Interviewer: What surface does this minibinder cover?

Designer: A stretch of strands and loops, with a little helix, on a YciI family protein from Silvimonas. Everything said here about structures and binding comes from computation rather than measurement.

Interviewer: The target sequence is: MRYLSVYTPDQQPQAGDVPCDEDNVRMGALIDEMVKAGVMLATDGLLPNSAADAQMHYHDGKLSVVDGPFAETKELIAGFAIIQVATKDEALYWNRRFMELAGPGRCDIRLMYDTSPMENFAAAAEAHA

The starting binder is: SEREEDFEFARDEFEKFAEKFLERYPDKDYSVRLYDGGNSFLFLIFSDDGEPVAAFIYNLKRREYEFAEIERD

Co-folded model of the target and the binder:
């Protein structure tokens, strides 16, 4: 089973905030443990409210884009992971381990399709490499 | 720069993904948030109720992308 996990902290980081080295070391150790266990498929931390950020809106068949940084920065996500586990309880276990290091917030933990209807799009992307 | 080129490529590929996603699930409004992860670009699709329903992830080092689609009830 694959899960998408998206972390939204209660305290939004400010531009220029620097995580302490100890927190980075502990998080790196957790990620390494997950990789060695065969659990971690993809993960990254996200930069706080940056000019590279954007919003896209789809309404009535029209797509529009608003580039960041945003004046209203409520509930920005700060990290994500795609994890491979045998059970939902395993997904919750690893997310608990993550949140204990990441701090107060919310993880949205969503079950993924085993075979996505959009899978043929990924094959086309490999052809561009 | 290479990062700017990678961003424009990832954004173009996401727009193609989004068009196919919207053709498949046309009955709702969606918003998309685009994040810079340092090592990746994340395009996260939200339904109008605020729930994440899909993710498109471009890995800058591998120059590959993948997507996650949430299993629907």
């Amino acid at each position: 089973m694959r899960y998408l996990s998206v972390y939204t902290p209660d305290q939004q980081p400010q531009a220029g905030d620097v995580p302490c080295d100890e927190d980075n070391v502990r998080m790196g150790a957790l990620i390494d443990e997950m990789v060695k266990a065969g659990v971690m498929l993809a993960t990254d931390g996200l930069l706080p409210n940056s000019a590279a950020d954007a919003q896209m809106h789809y309404h009535d068949g029209k797509l529009s884009v608003v580039d960041g940084p945003f004046a209203e920065t409520k509930e920005l996500i700060a990290g994500f992971a795609i994890i491979q586990v045998a059970t939902k309880d395993e997904a919750l276990y690893w997310n608990r381990r993550f949140m204990e290091l990441a701090g107060p917030g919310r993880c949205d933990i969503r079950l993924m399709y085993d075979t996505s209807p959009m899978e043929n799009f990924a094959a086309a992307a490999e052809a561009h490499a | 720069s290479e990062r700017e080129e990678d961003f424009e490529f990832a954004r173009d590929e996401f727009e193609k993904f989004a068009e196919k996603f919207l053709e498949r699930y046309p009955d709702k409004d969606y918003s998309v948030r685009l994040y810079d992860g340092g090592n990746s670009f994340l395009f996260l699709i939200f339904s109008d109720d605020g729930e994440p329903v899909a993710a498109f992830i471009y890995n800058l080092k591998r120059r590959e992308y993948e997507f996650a689609e949430i299993e629907r009830d």

Every replacement is made in the binder, on the parent, meaning the best design so far. The start has no reliable docked position, so its contacts are unknown. How do you rate glutamate in place of Asp29, in the first strand?

Designer: It is predicted to hurt. The side chain keeps its charge and lengthens, but with neither version placed reliably, contacts cannot say why.

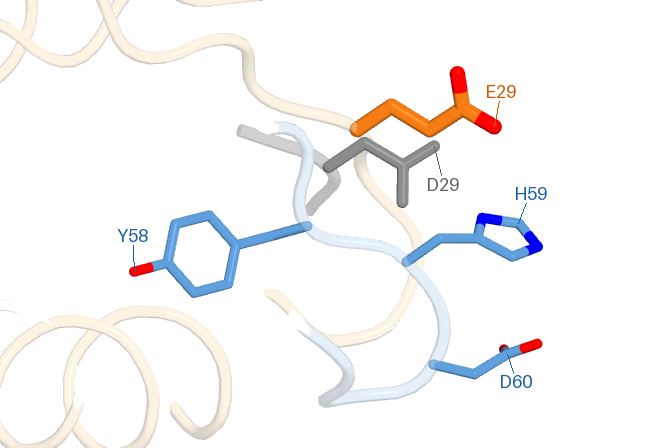
Glutamate in place of Asp29 near target Tyr58, His59 and Asp60, with the old side chain gray, the new one orange and target residues blue. Throughout, dashed lines are the polar contacts of just the one model drawn; the description keeps to bonds found in a majority of the models.

Interviewer: Gain, loss or no change from methionine in place of Tyr30 and tyrosine in place of Arg33, along that strand?

Designer: A predicted loss. An aromatic ring moves and a positive charge goes, but the binder remains unplaced.

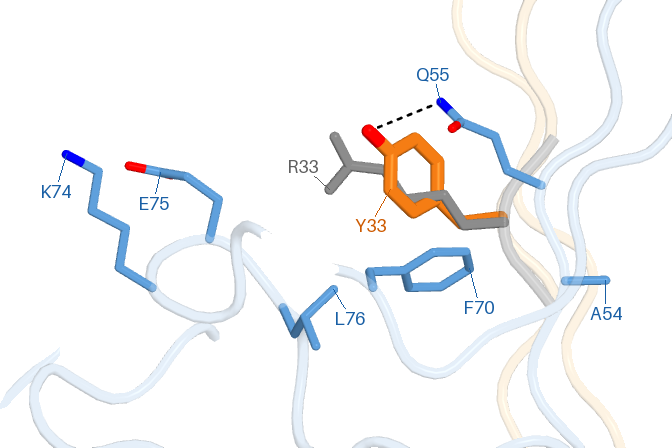
Tyrosine in place of Arg33, near target Gln55, Lys74 and Leu76.

Interviewer: With phenylalanine in place of loop residue Tyr25 and tyrosine in place of Leu42, in the second strand, would binding stay the same?

Designer: No, it is expected to decrease. There is still no dependable complex to explain it.

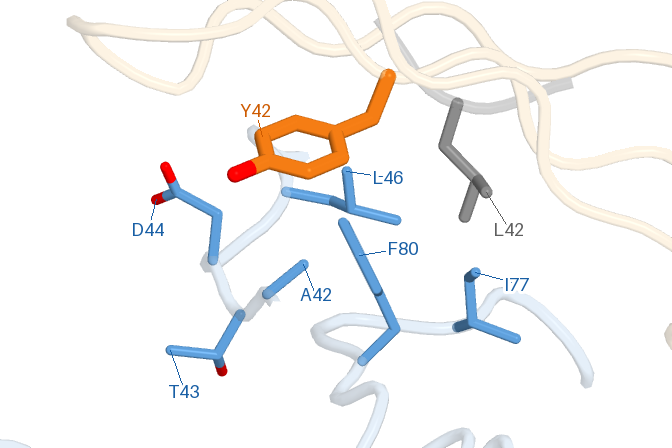
Tyrosine in place of Leu42, near target Leu46, Ile77 and Phe80.

Interviewer: What is the net effect of isoleucine in place of Leu34, in the first strand, and proline in place of loop residue Glu71?

Designer: A net loss in predicted binding. Both restrict the backbone, though without a trustworthy pose that explanation is a guess.

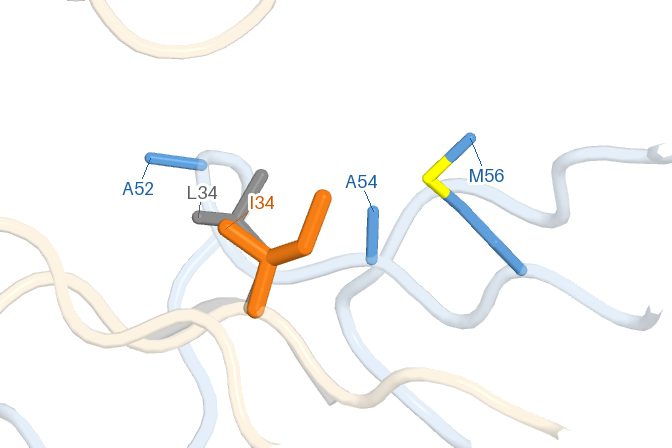
Isoleucine in place of Leu34, near target Ala52, Ala54 and Met56.

Interviewer: Rate arginine in place of Lys28 and alanine in place of Tyr35, both in the first strand.

Designer: Neutral in the prediction, and the parent stays. With both designs unplaced, that says little about the ring's value.

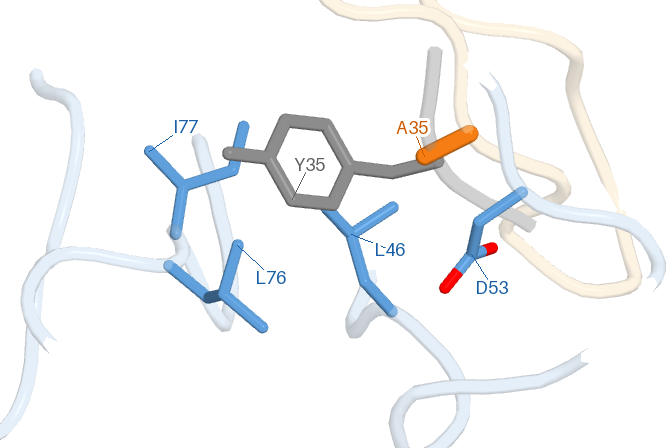
Alanine in place of Tyr35, near target Leu46, Leu76 and Ile77.

Interviewer: Gain or loss from threonine in place of Glu15 and leucine in place of Lys20, in the helix?

Designer: A computed loss. Two charges disappear, and no clear interface emerges.

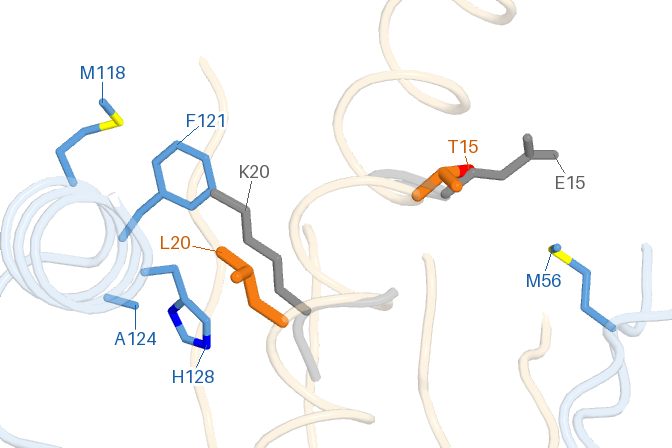
Threonine in place of Glu15 and leucine in place of Lys20, near target Met56, Phe121 and His128.

Interviewer: If tryptophan in place of Phe17, also in the helix, were the only difference, would binding hold steady?

Designer: No, it is predicted to fall. The larger ring may fit poorly, but the docking is too uncertain to tell.

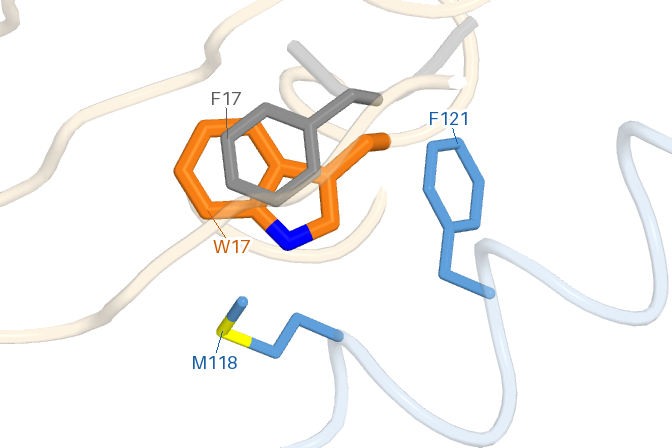
Tryptophan in place of Phe17, near target Met118 and Phe121.

Interviewer: And the net effect of glutamine in place of Phe17 with leucine in place of Glu19, further along the helix?

Designer: A large predicted gain, and this becomes the parent. The binder now docks convincingly. Leu19 rests against target Tyr58 and Leu63, while Gln17 only grazes target Ser116 and Glu119. Leucine plausibly suits that nonpolar patch better than a charged glutamate, though the two replacements cannot be credited separately.

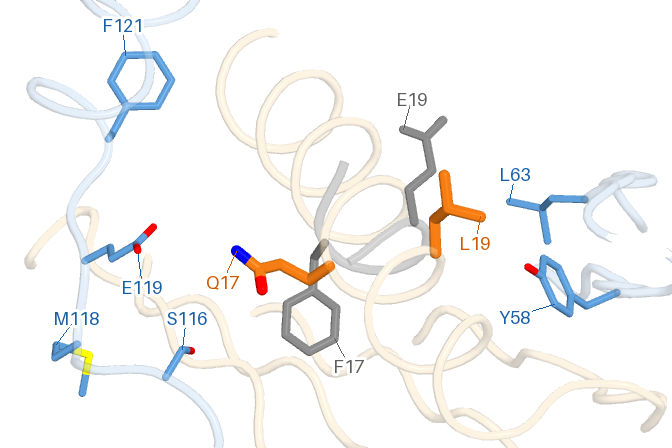
Glutamine in place of Phe17 and leucine in place of Glu19, near target Tyr58, Leu63, Ser116 and Glu119.

Interviewer: Arg33 now forms a salt bridge with target Asp53 and leans on target Lys74. In the fourth strand, Phe67's backbone hydrogen-bonds to target Thr115 and Ser116. Rate glycine in place of Arg33 with valine in place of Phe67.

Designer: They hurt badly in the prediction, and the defined pose disappears. Glycine cannot make the salt bridge and may loosen the strand, but the smaller side chain at 67 could also be responsible.

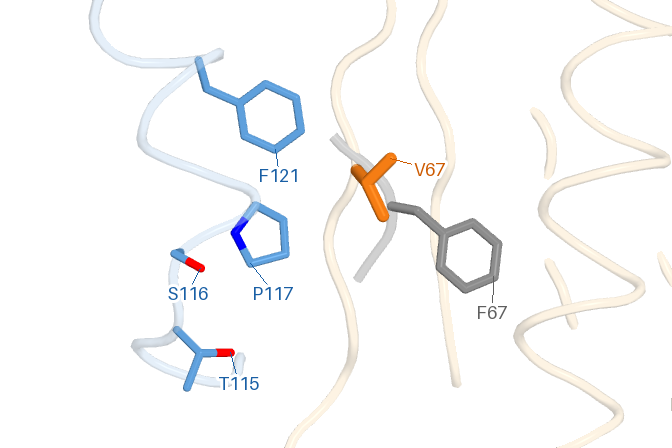
Valine in place of Phe67, near target Thr115, Ser116 and Phe121.

Interviewer: Lys28 brushes target Tyr58 and His59, and Ala68, in the fourth strand, brushes target Met112, Tyr113 and Thr115. Gain or loss from glutamate in place of Lys28 and leucine in place of Ala68?

Designer: A large predicted loss, with no reliable docking. Such light contacts explain little. Leucine may crowd the target, or glutamate may be repelled by nearby target Asp60.

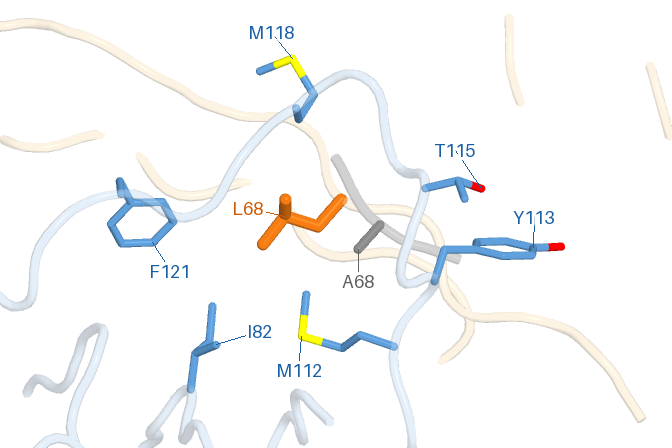
Leucine in place of Ala68, near target Met112, Tyr113 and Thr115.

Interviewer: Arg11, in the helix, makes a salt bridge with target Asp67. With only asparagine in place of Arg11, would binding be unchanged?

Designer: No, it is predicted to drop sharply, and the binder's position becomes uncertain. Asparagine is shorter and uncharged, so the lost charge pair is a likely cause.

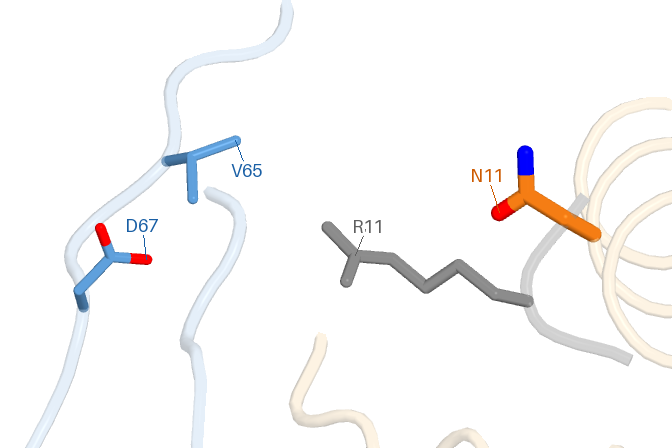
Asparagine in place of Arg11, near target Val65 and Asp67.

Interviewer: Arg63, in the fourth strand, lies against target Phe121 and shares a backbone hydrogen bond with it. What is the net effect of isoleucine in place of Arg63?

Designer: A net loss in modelled binding. Isoleucine only skims target Phe121, Ala122 and Ala125, and the hydrogen bond goes. Its branched shape may keep the backbone from settling there.

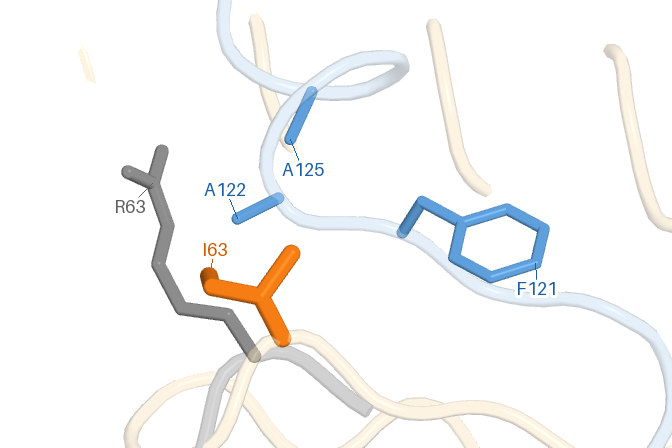
Isoleucine in place of Arg63, near target Phe121, Ala122 and Ala125.

Interviewer: Gly38, in a loop, hydrogen-bonds through its backbone to target Asp44. How do you rate tyrosine in place of Gly38?

Designer: It helps greatly in the prediction, giving a new parent. Tyr38 keeps that bond, adds a backbone bond with target Gly45, and packs against target Gly45 and Leu47. The ring probably covers nonpolar surface that glycine leaves bare. Binder Phe9, Arg33 and Asp36 also gain packing contacts.

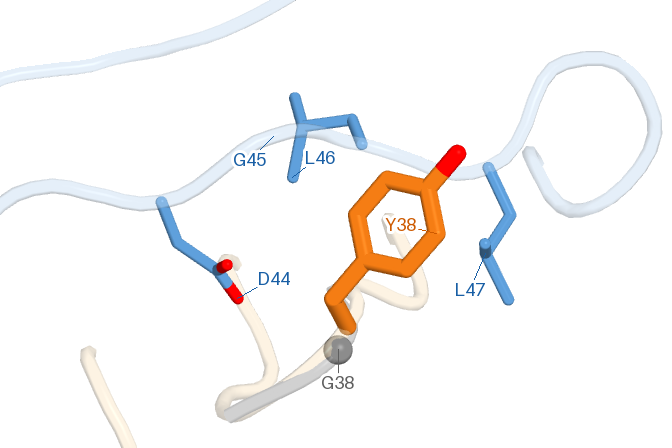
Tyrosine in place of Gly38, near target Asp44, Gly45 and Leu47.

Interviewer: Tyr35 sits against target Leu46, Ala51 and Ile77, and Leu42 against target Leu46 and Phe80. Gain or loss from proline in place of Tyr35 and tyrosine in place of Leu42?

Designer: A large computed loss, leaving no credible pose. Proline removes the ring and tends to break strands, while tyrosine may be too bulky at 42. Both designs carrying Tyr42 fare worse, but neither tests it alone.

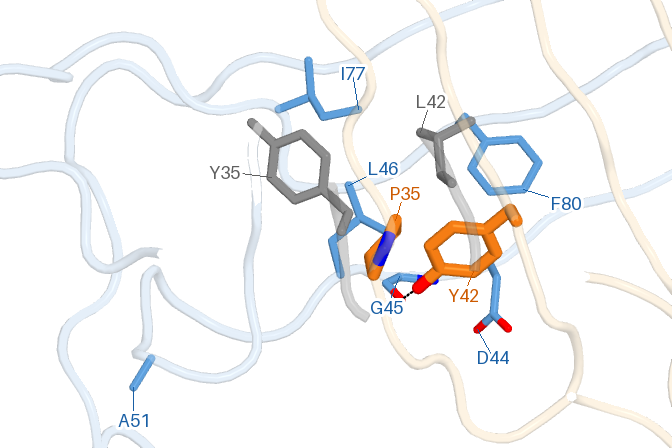
Proline in place of Tyr35 and tyrosine in place of Leu42, near target Leu46, Ile77 and Phe80.

Interviewer: Two loop residues: Pro52 hardly reaches target Arg110, and Arg72 has no steady partner. With leucine in place of Pro52 and proline in place of Arg72, would binding stay the same?

Designer: No, it is expected to increase, and both carry forward. Leu52's backbone hydrogen-bonds to target Arg110, and Pro72 packs against target Tyr113. Removing one proline may let its loop adjust, while the new one offers a ring to the tyrosine. Elsewhere, binder Asp27 gains contacts from target Tyr58 to Asp60, while binder Glu23 and Phe67 lose some, so the credit is hard to divide.

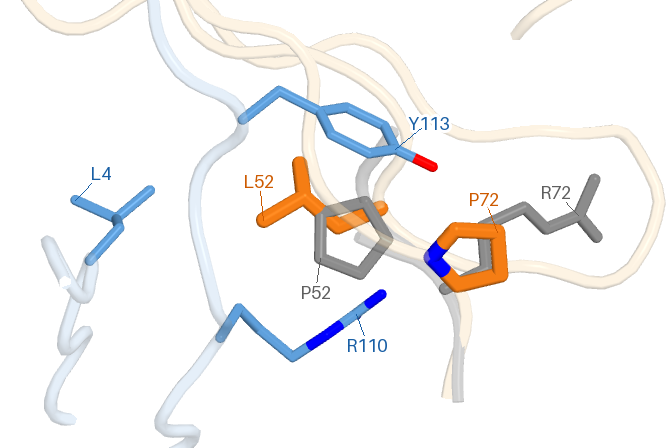
Leucine in place of Pro52 and proline in place of Arg72, near target Leu4, Arg110 and Tyr113.

Interviewer: Leu22, in the helix, touches target Tyr58. What is the net effect of isoleucine in place of Leu22?

Designer: No net effect is predicted, so the parent stays. Isoleucine reaches target Met56 as well as Tyr58, but binder Asp27 loses its new contacts. Either nonpolar shape seems acceptable.

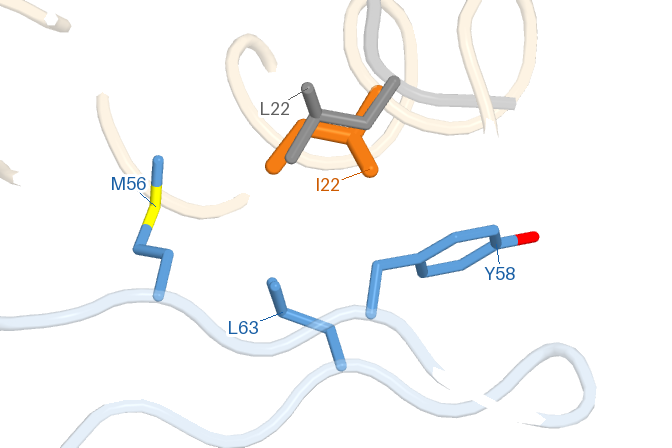
Isoleucine in place of Leu22, near target Met56, Tyr58 and Leu63.

Interviewer: In the first strand, Val32 pairs backbones with target Ala54 and touches it and target Met56. Asp36 pairs with and rests on target Leu47, and its backbone bonds to target Ser50. Rate isoleucine in place of Val32 with glutamate in place of Asp36.

Designer: Neutral as modelled, so neither is kept. Ile32 pairs with and packs against target Met56, while Glu36 keeps the backbone bonds but loses the packing. Binder Arg11 loses its salt bridge here without an overall penalty, so either new contacts compensate or that bridge is not the whole story at 11.

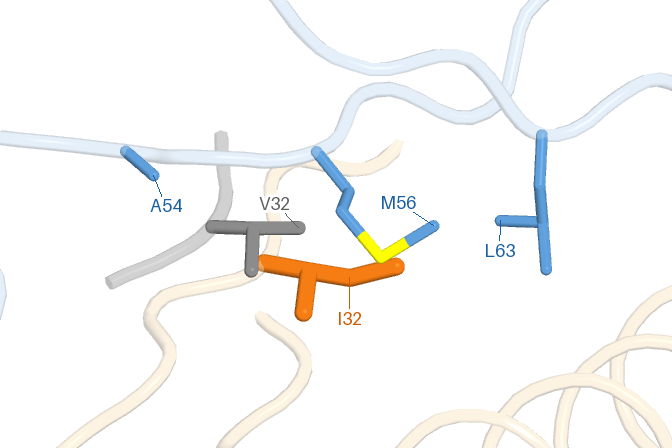
Isoleucine in place of Val32, near target Ala54, Met56 and Leu63.

Interviewer: In this parent Arg63 only grazes target Ala122. Glu66, in the same strand, has a salt bridge with target Arg2 and a hydrogen bond to target Thr115. Gain or loss from glutamate in place of Arg63 and methionine in place of Glu66?

Designer: No predicted change, and the parent stands. Glu63 makes the backbone bond with target Phe121, suggesting that it needs no positive charge. Met66 trades polar contacts for packing on target Ile82 and Met118, perhaps an even exchange.

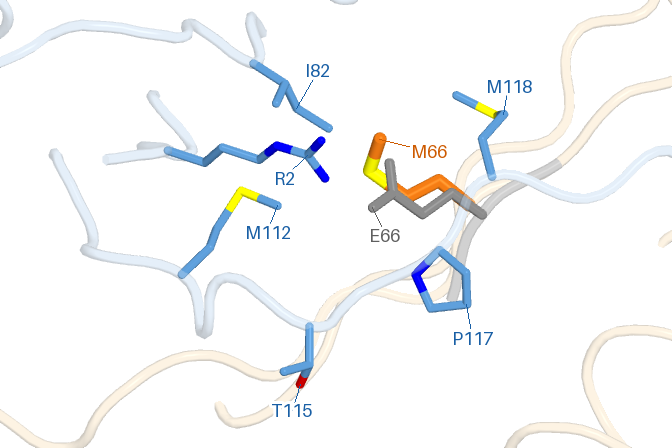
Methionine in place of Glu66, near target Arg2, Ile82, Thr115 and Met118.

Interviewer: Loop residue Asp27 touches target Tyr58 and His59 and bonds to the backbone of target Asp60, close to its like charge. Loop residue Asn39's backbone bonds to target Asp44. With asparagine in place of Asp27 and aspartate in place of Asn39, would binding remain the same?

Designer: Yes, about the same in the prediction. Asn27 sheds the repulsion and hydrogen-bonds to all three target residues, while Asp39 keeps its bond but puts a negative charge beside target Asp44. The effects may cancel.

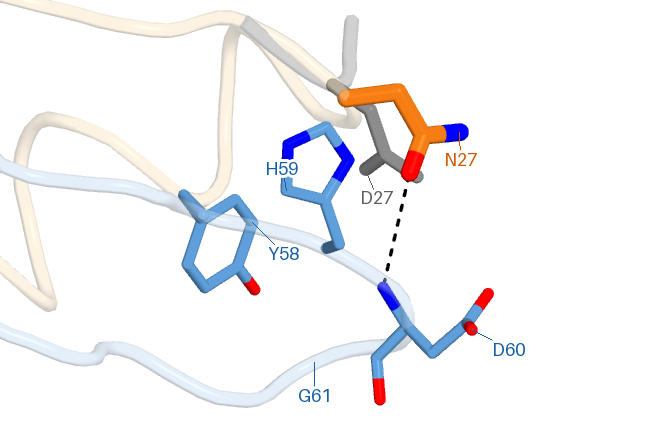
Asparagine in place of Asp27, near target Tyr58, His59 and Asp60.

Interviewer: Which design is best overall?

Designer: The parent carrying Gln17, Leu19, Tyr38, Leu52 and Pro72. It has a confident modelled interface and far better predicted binding than the start.

Its sequence is: SEREEDFEFARDEFEKQALKFLERYPDKDYSVRLYDGYNSFLFLIFSDDGELVAAFIYNLKRREYEFAEIEPD

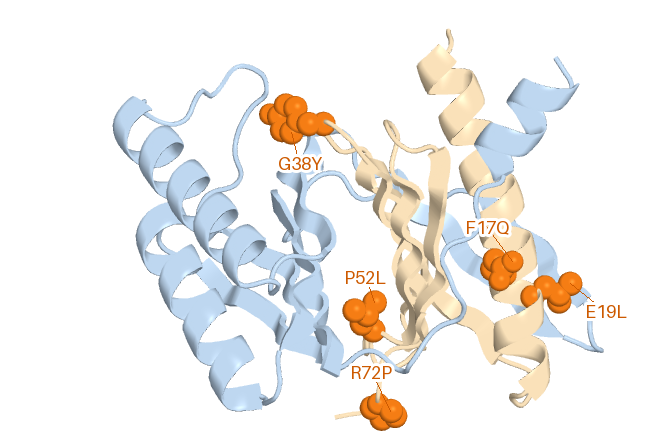
The final complex, with the target pale blue, the binder pale orange and side chains that differ from the start as orange spheres.

Interviewer: What does this target want from a binder?

Designer: The predictions favor a strand, binder positions 28 to 36, pairing backbones with target Tyr58, Met56, Ala54, Ala52 and Leu47. Nonpolar side chains surround it: binder Phe14, Ala18, Leu19 and Leu22 cover the target's Met56, Tyr58 and Leu63 patch, and binder Tyr35 and Leu42 meet target Leu46. The clearest single gain is tyrosine at binder position 38, against target Gly45 and Leu47.

They also favor binder arginines at 11 and 33, facing target Asp67 and Asp53, and binder Glu51 and Asp73 around target Arg110, with Leu52's backbone bonding there and Pro72 against target Tyr113.

They disfavor asparagine at binder position 11 and isoleucine at 63. Glycine or proline in the pairing strand, and extra bulk at 42 or 68, also look risky, though that evidence comes only from paired replacements.